# A minibinder against a DsrE family protein

The target was a DsrE family protein from the FCB group of bacteria, possibly a single domain of it.

Target sequence: MAKIAVVIASDTLTIEAMAKVSNALVLVSEAAEQGDELKVIFEGAGTKWIGELEKPTNGLHEPYSKVKNSITGVCHHCAHAFGVANEVKQAGIAFLAEFNNHPSMRTLVQEGYEVILF

Starting binder, 83 residues: NNPMDRIASPADRARARKNVEHLIRVAEKARPLPADMRQFSRAARAAQDAVDSGRATERELMQHLQYLQSLADDILRKAKERQ

Modelled complex:
Amino acid sequence: MAKIAVVIASDTLTIEAMAKVSNALVLVSEAAEQGDELKVIFEGAGTKWIGELEKPTNGLHEPYSKVKNSITGVCHHCAHAFGVANEVKQAGIAFLAEFNNHPSMRTLVQEGYEVILF
Amino acid sequence: NNPMDRIASPADRARARKNVEHLIRVAEKARPLPADMRQFSRAARAAQDAVDSGRATERELMQHLQYLQSLADDILRKAKERQ
């Protein structure tokens, strides 16, 4: 059993970022299927993905929808800074604010998670 | 020296093609008004041509995808309003 923290930070602006997020969602799906200890966090410019992934027109909408229940949360500070807090609320996804309104990545490392950044 | 101004890689073209195909499926399923479907179809063809040329930059492909997505979003919004 693995301990995996998937952190999505890539912006929505490039085809390369779409590929990174696609690969992140594949990893989430595999880890969930294997029963791994799993954290899935959107932070930085990556917080913009929640609103995009909720759109049926987004090509990653279906894989996102399949793993949405595995999402731990979205950085509170970042979602507000990028103006996407309402999209996160509408998606029903929790905000994380463990350290100065950011998720605590250090706590994940201390707990033995392999933190993989996308 | 912006990476977005490079010719898109074969992998990026394949991803763009897959996204265009997805947008076509979503738009057609929504049963759009004929004028909206004609506009969407023209944009989809232009995007496919750009992908197939092998000469489009990553920026050009993203511009095509963003425009096509905006048209599809409008189609879905109008379809929801007709319910």

The site on the target had two main parts: a helical patch around Ile15, Met18 and Ala19, and a loop running from Lys55 to Gly59. The binder faced them with its first and third helices. All structures and binding effects described here were computed, and none was measured. Each variant was made from, and compared with, the best design up to that point, called the reference.

## Along the binder's first and third helices

The first variant had isoleucine in place of binder Asn19, which grazed target Met18 and Gly59. It was predicted to underperform the reference by a wide margin. Ile19 only brushed Met18, and although other binder residues gained contacts with target Thr57, nothing in those changes explained the loss.

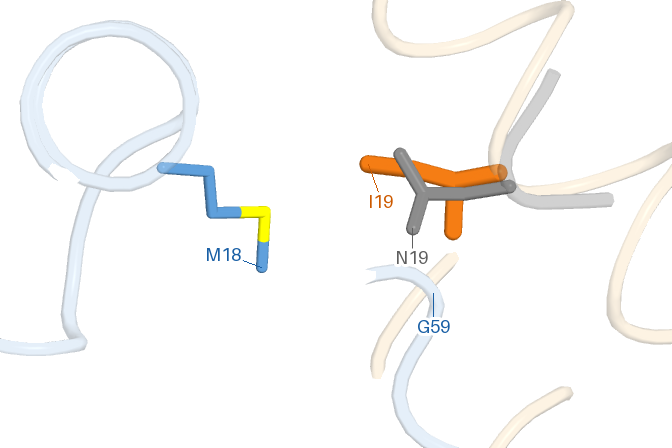
Isoleucine (orange) in place of binder Asn19 (gray), with target Met18 and Gly59 in blue. Dashes in these pictures mark polar contacts in a single prediction; the text goes by what most predictions agree on, which may be fewer bonds.

Methionine in place of binder Asp73 changed a third-helix residue that hydrogen-bonded to target Thr57. Following this mutation, the target was expected to be bound far worse than by the reference. The variant could not be placed reliably, perhaps because methionine is a poor substitute for a carboxylate as a partner for threonine's hydroxyl.

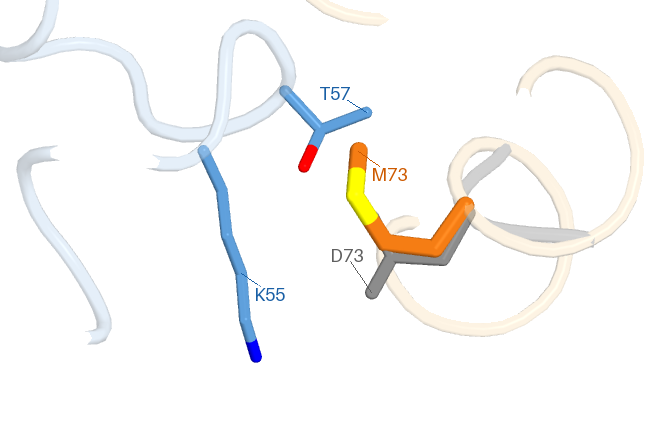
Methionine in place of binder Asp73, laid onto the earlier pose beside target Lys55 and Thr57.

Tyrosine in place of binder Asp12 came with glutamine in place of Arg15. Both old residues lay against target Ile15, and the arginine also reached Ala19. The pair was predicted to lower affinity sharply. No dependable pose emerged, and neither mutation could be blamed separately.

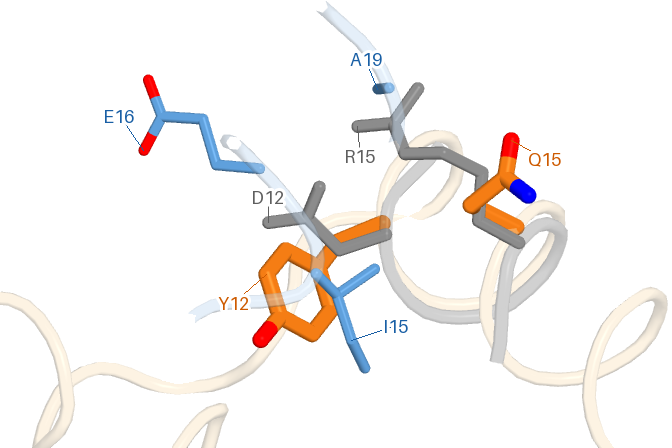
Tyrosine in place of binder Asp12 and glutamine in place of Arg15, near target Ile15, Glu16 and Ala19.

Leucine was tried in place of binder Ala72, which lightly touched target Thr57. Modelled engagement of the target waned greatly, and the binder's position became uncertain. There may have been too little room beside the loop for a large side chain.

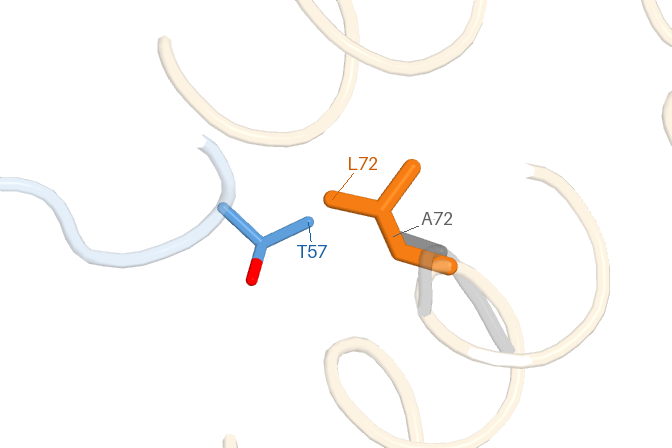
Leucine in place of binder Ala72, laid onto the earlier pose beside target Thr57.

Lysine in place of binder Arg15 was paired with serine in place of Leu23. The arginine had rested on target Ile15 and Ala19, the leucine on Thr57. This variant was predicted to bind less avidly than the reference. Lys15 kept the old contacts, added target Met18 and hydrogen-bonded to target Ser22, while binder Ser23 scarcely reached Thr57. Lost leucine packing may have outweighed the additions, though neither mutation was tested alone.

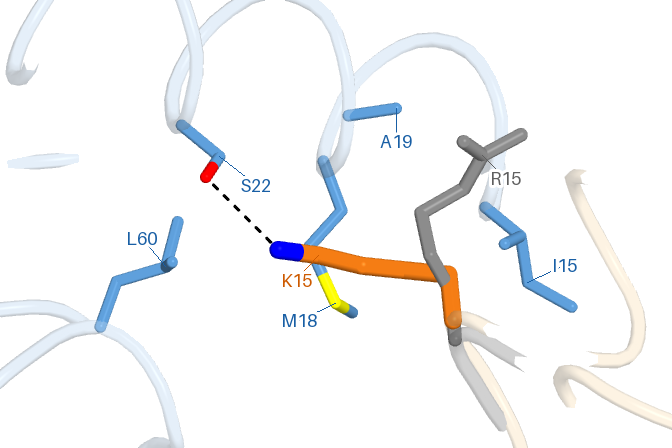
Lysine in place of binder Arg15, with target Ile15, Met18, Ala19 and Ser22.

Glutamine went in place of binder Val26, at the fringe of target Pro56 and Thr57. The computed effect on binding was a large reduction. No trustworthy pose was available to show why, but a longer, polar side chain may have fitted poorly beside the proline ring.

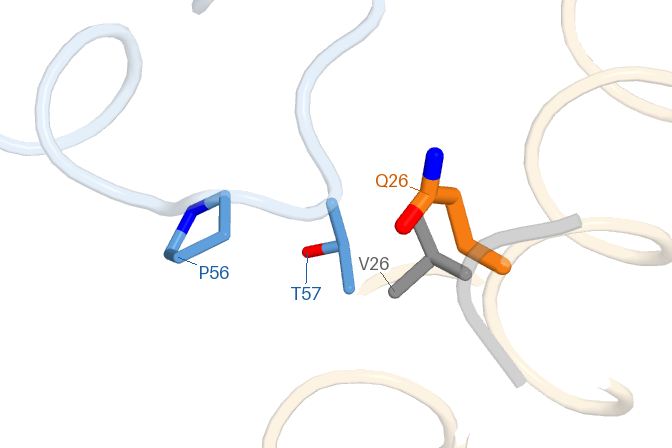
Glutamine in place of binder Val26, next to target Pro56 and Thr57.

## Around target Ile15 and Met18

With the starting design still the reference, methionine was put in place of binder Ala16, which only skimmed target Ile15. The variant outperformed the reference in the predictions and was carried forward. Met16 settled against Ile15, while binder Leu65 shifted from Ile15 to target Met18 and binder Gln69 lost its hydrogen bond to Thr57. The longer nonpolar side chain probably covered hydrophobic surface that alanine could hardly reach.

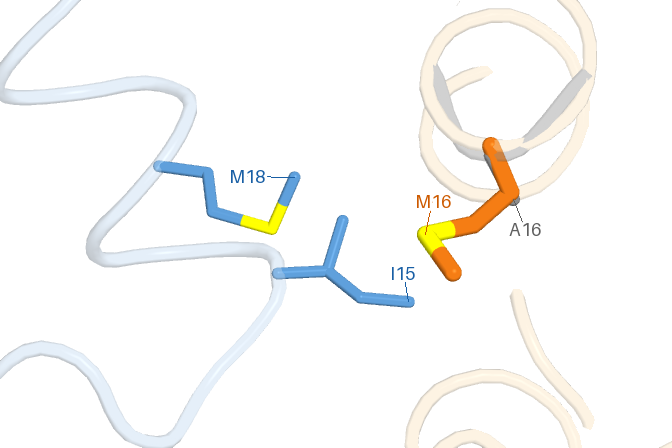
Methionine in place of binder Ala16, with target Ile15 and Met18.

Phenylalanine in place of binder Met62 altered a residue nestled against target Thr14, Ile15 and Met18. After this mutation, the target was expected to be bound far worse than by the reference. No reliable arrangement was found. A rigid ring may have been unable to follow a surface that flexible methionine could.

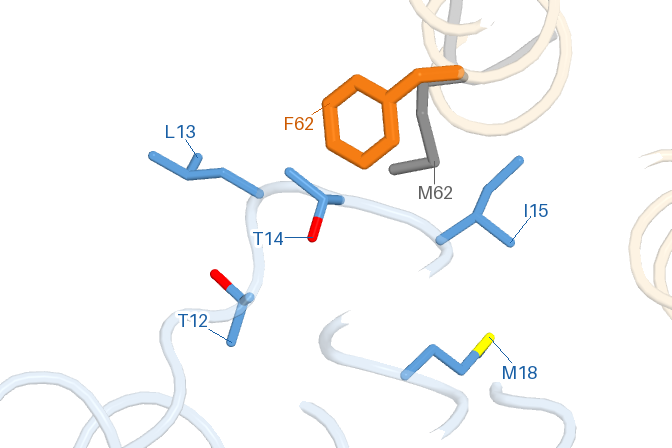
Phenylalanine in place of binder Met62, near target Thr14, Ile15 and Met18.

Methionine in place of binder Arg15 came with glutamine in place of Lys18. The arginine by then touched target Ile15, Met18 and Ala19, whereas the lysine had no lasting contact. The pair was predicted to enhance affinity and became part of the reference. Met15 covered the same residues, Gln18 stayed clear of the target, and at target Thr57 binder Gln69 regained its hydrogen bond while Asp73 added packing. An uncharged side chain plausibly suited the nonpolar patch better, but the credit could not be divided between the mutations.

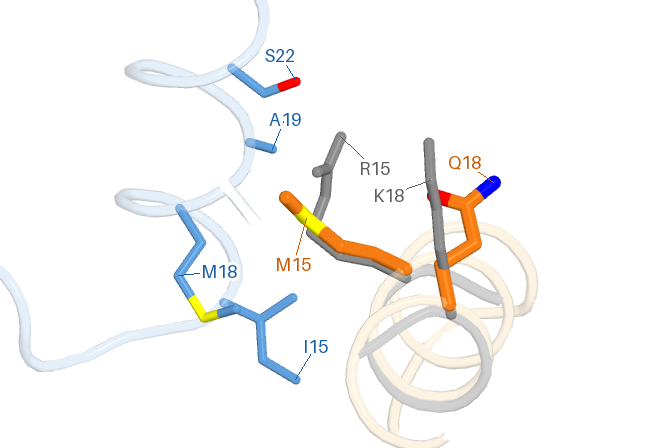
Methionine in place of binder Arg15 and glutamine in place of Lys18, with target Ile15, Met18 and Ala19.

## Across the loop and the helical patch

Methionine was put in place of binder Gln69, a hydrogen-bond partner of target Thr57. Predicted engagement of the target fell steeply. Met69 leaned on target Asn58, and binder Leu76 lost contact with Pro56 and Thr57. The hydrogen bond had vanished earlier in a variant that improved, so disturbed packing along the loop seemed a likelier cause than that bond alone.

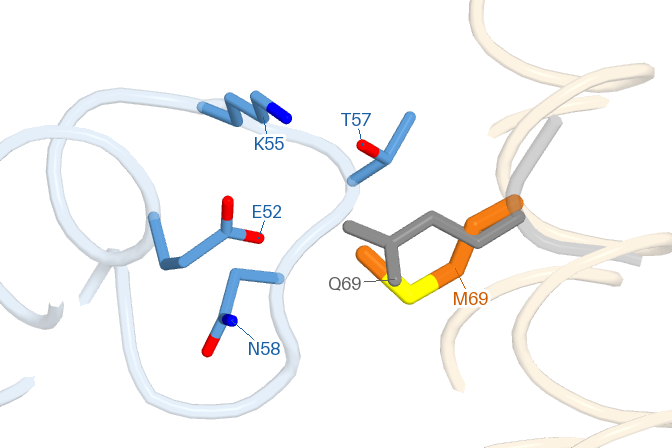
Methionine in place of binder Gln69, near target Lys55, Thr57 and Asn58.

Tyrosine in place of binder Met15 was combined with glycine in place of Met16. Both methionines had covered target Ile15, and Met15 also met Met18 and Ala19. The variant was expected to bind far less avidly than the reference. Tyr15 lay over target Ala19 and Ser22, and Gly16 made no consistent contact. Removing both methionines from Ile15 was a likely cost, and glycine may also have loosened the helix.

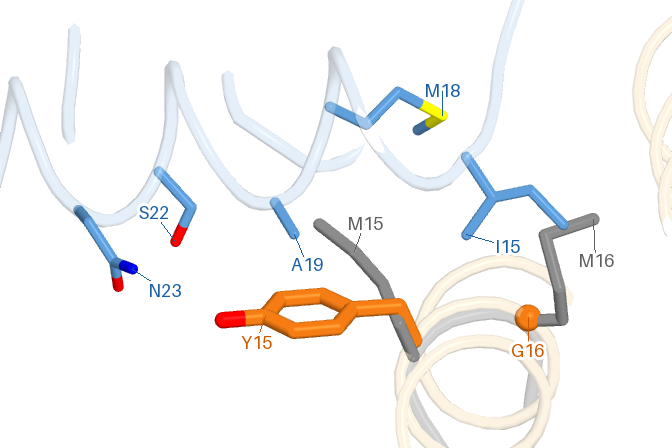
Tyrosine in place of binder Met15 and glycine in place of Met16, with target Ile15, Met18, Ala19 and Ser22.

## Around target Thr57

Asparagine went in place of binder His22, which hydrogen-bonded to the backbone of target Pro56 and Asn58 and lay against Thr57 and Gly59. The predicted effect on binding was a reduction. Asn22 made only glancing contact with the loop, suggesting that it was too short to reproduce the ring's bonds and packing.

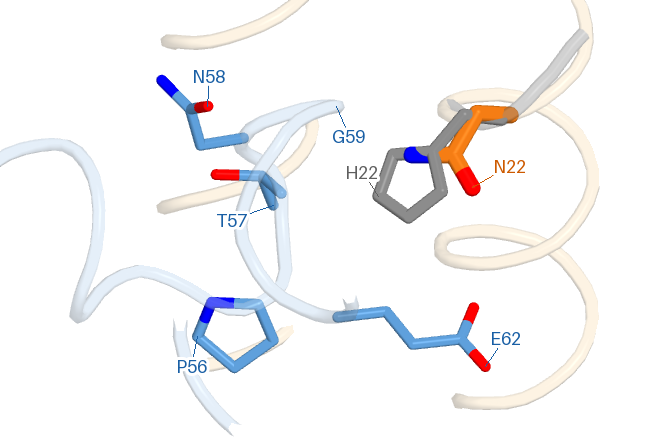
Asparagine in place of binder His22, beside target Pro56, Thr57, Asn58 and Gly59.

Glutamine was tried in place of binder Asp73, which both pressed against and hydrogen-bonded to target Thr57. The variant was computed to underperform the reference. Gln73 kept the packing but not the bond, and binder Gln69, Ala72 and Leu76 also lost loop contacts. The shorter, charged aspartate apparently held this region in better register.

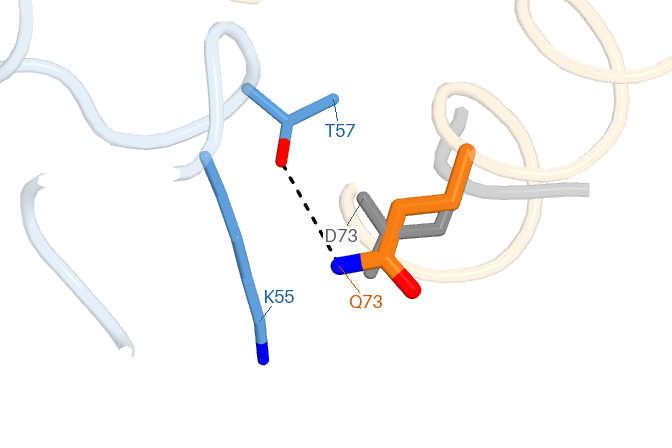
Glutamine in place of binder Asp73, with target Lys55 and Thr57.

Threonine in place of binder His22 again changed the residue bonded to the backbone of target Pro56 and Asn58. With this mutation, the target was predicted to be bound far worse than by the reference. Thr22 merely brushed target Gly59, and binder Gln69 lost its bond to Thr57. Short, branched threonine probably had even less reach than asparagine.

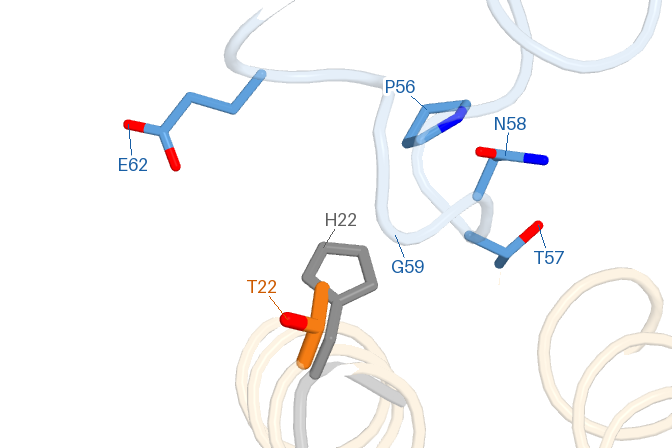
Threonine in place of binder His22, beside target Pro56, Thr57, Asn58 and Gly59.

Glycine was put in place of binder Ala72, which in this reference sat against target Thr57. The mutation was predicted to enhance affinity and was kept. Gly72 hardly touched Thr57, and binder Leu76 lost its contact there, so the contacts did not explain the gain. Together with the leucine result, it suggested that the loop favored extra room at this position.

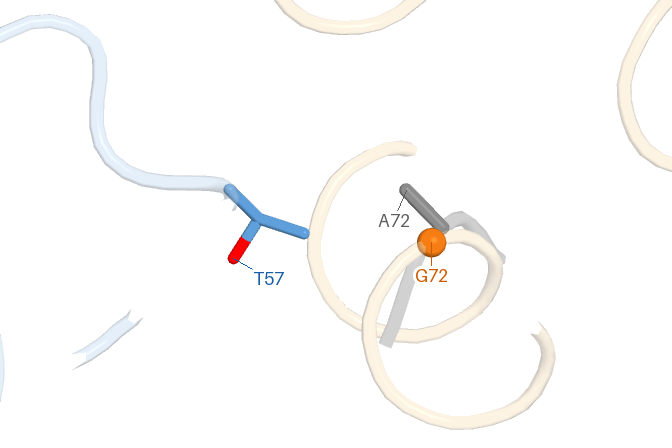
Glycine in place of binder Ala72, next to target Thr57.

Methionine in place of binder Glu58 came with glutamine in place of Asp73. The glutamate had touched target Ile15 and bonded to its backbone, and the aspartate had bonded to Thr57. Modelled engagement persisted about unchanged, and the reference was retained. The pose was different, however: Met58 grazed target Glu98, while Gln73 hydrogen-bonded to target Lys68 and the backbone of Ala91 and Gly92. The tie therefore did not show that the original site tolerated these mutations.

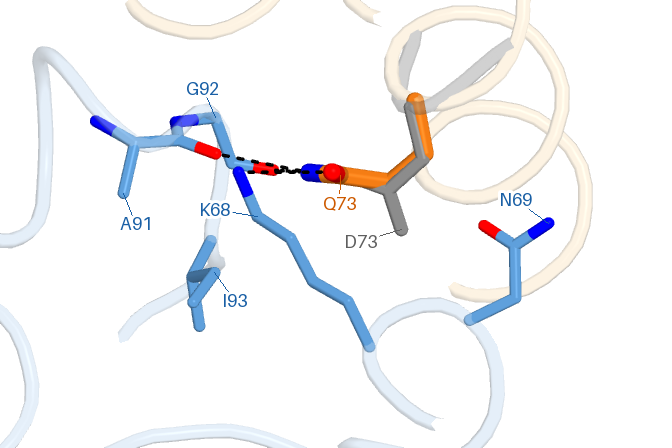
Glutamine in place of binder Asp73, with the old binder laid onto the new pose near target Lys68, Ala91 and Gly92.

## The whole interface

The best design had methionine in place of both Arg15 and Ala16, glutamine in place of Lys18 and glycine in place of Ala72. It was predicted to bind far better than the starting design, with a confidently modelled interface.

Final binder: NNPMDRIASPADRAMMRQNVEHLIRVAEKARPLPADMRQFSRAARAAQDAVDSGRATERELMQHLQYLQSLGDDILRKAKERQ

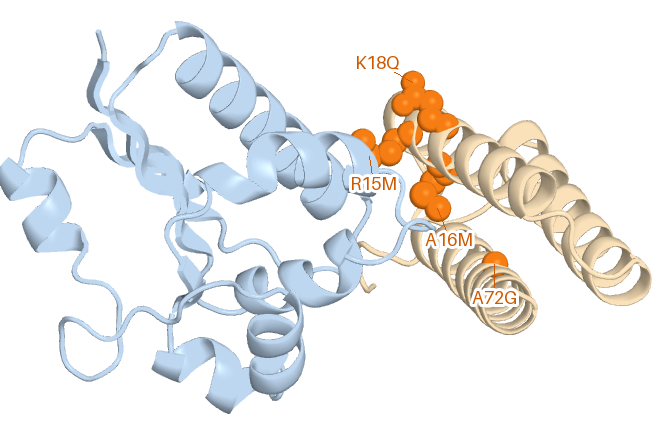
The final complex, with the target pale blue, the binder pale orange and side chains that differ from the start as orange spheres.

Over target Ile15, Met18 and Ala19, the predictions favored flexible nonpolar side chains: binder Met15, Met16 and Met62, supported by Leu65. Binder Asp12 and Glu58 also touched Ile15, the glutamate bonding to its backbone. At the target loop, they favored binder His22 for backbone hydrogen bonds, Asp73 for its bond to Thr57, Leu23 and Leu76 for packing, and minimal bulk at position 72.

In the binder, the predictions disfavored shorter side chains at 22, phenylalanine at 62, leucine at 72, methionine at 69 or 73, isoleucine at 19, and glutamine alone at 26 or 73. Tyrosine at 12 or 15 and trimming at 16 or 23 also fared poorly, though each was seen only alongside another mutation.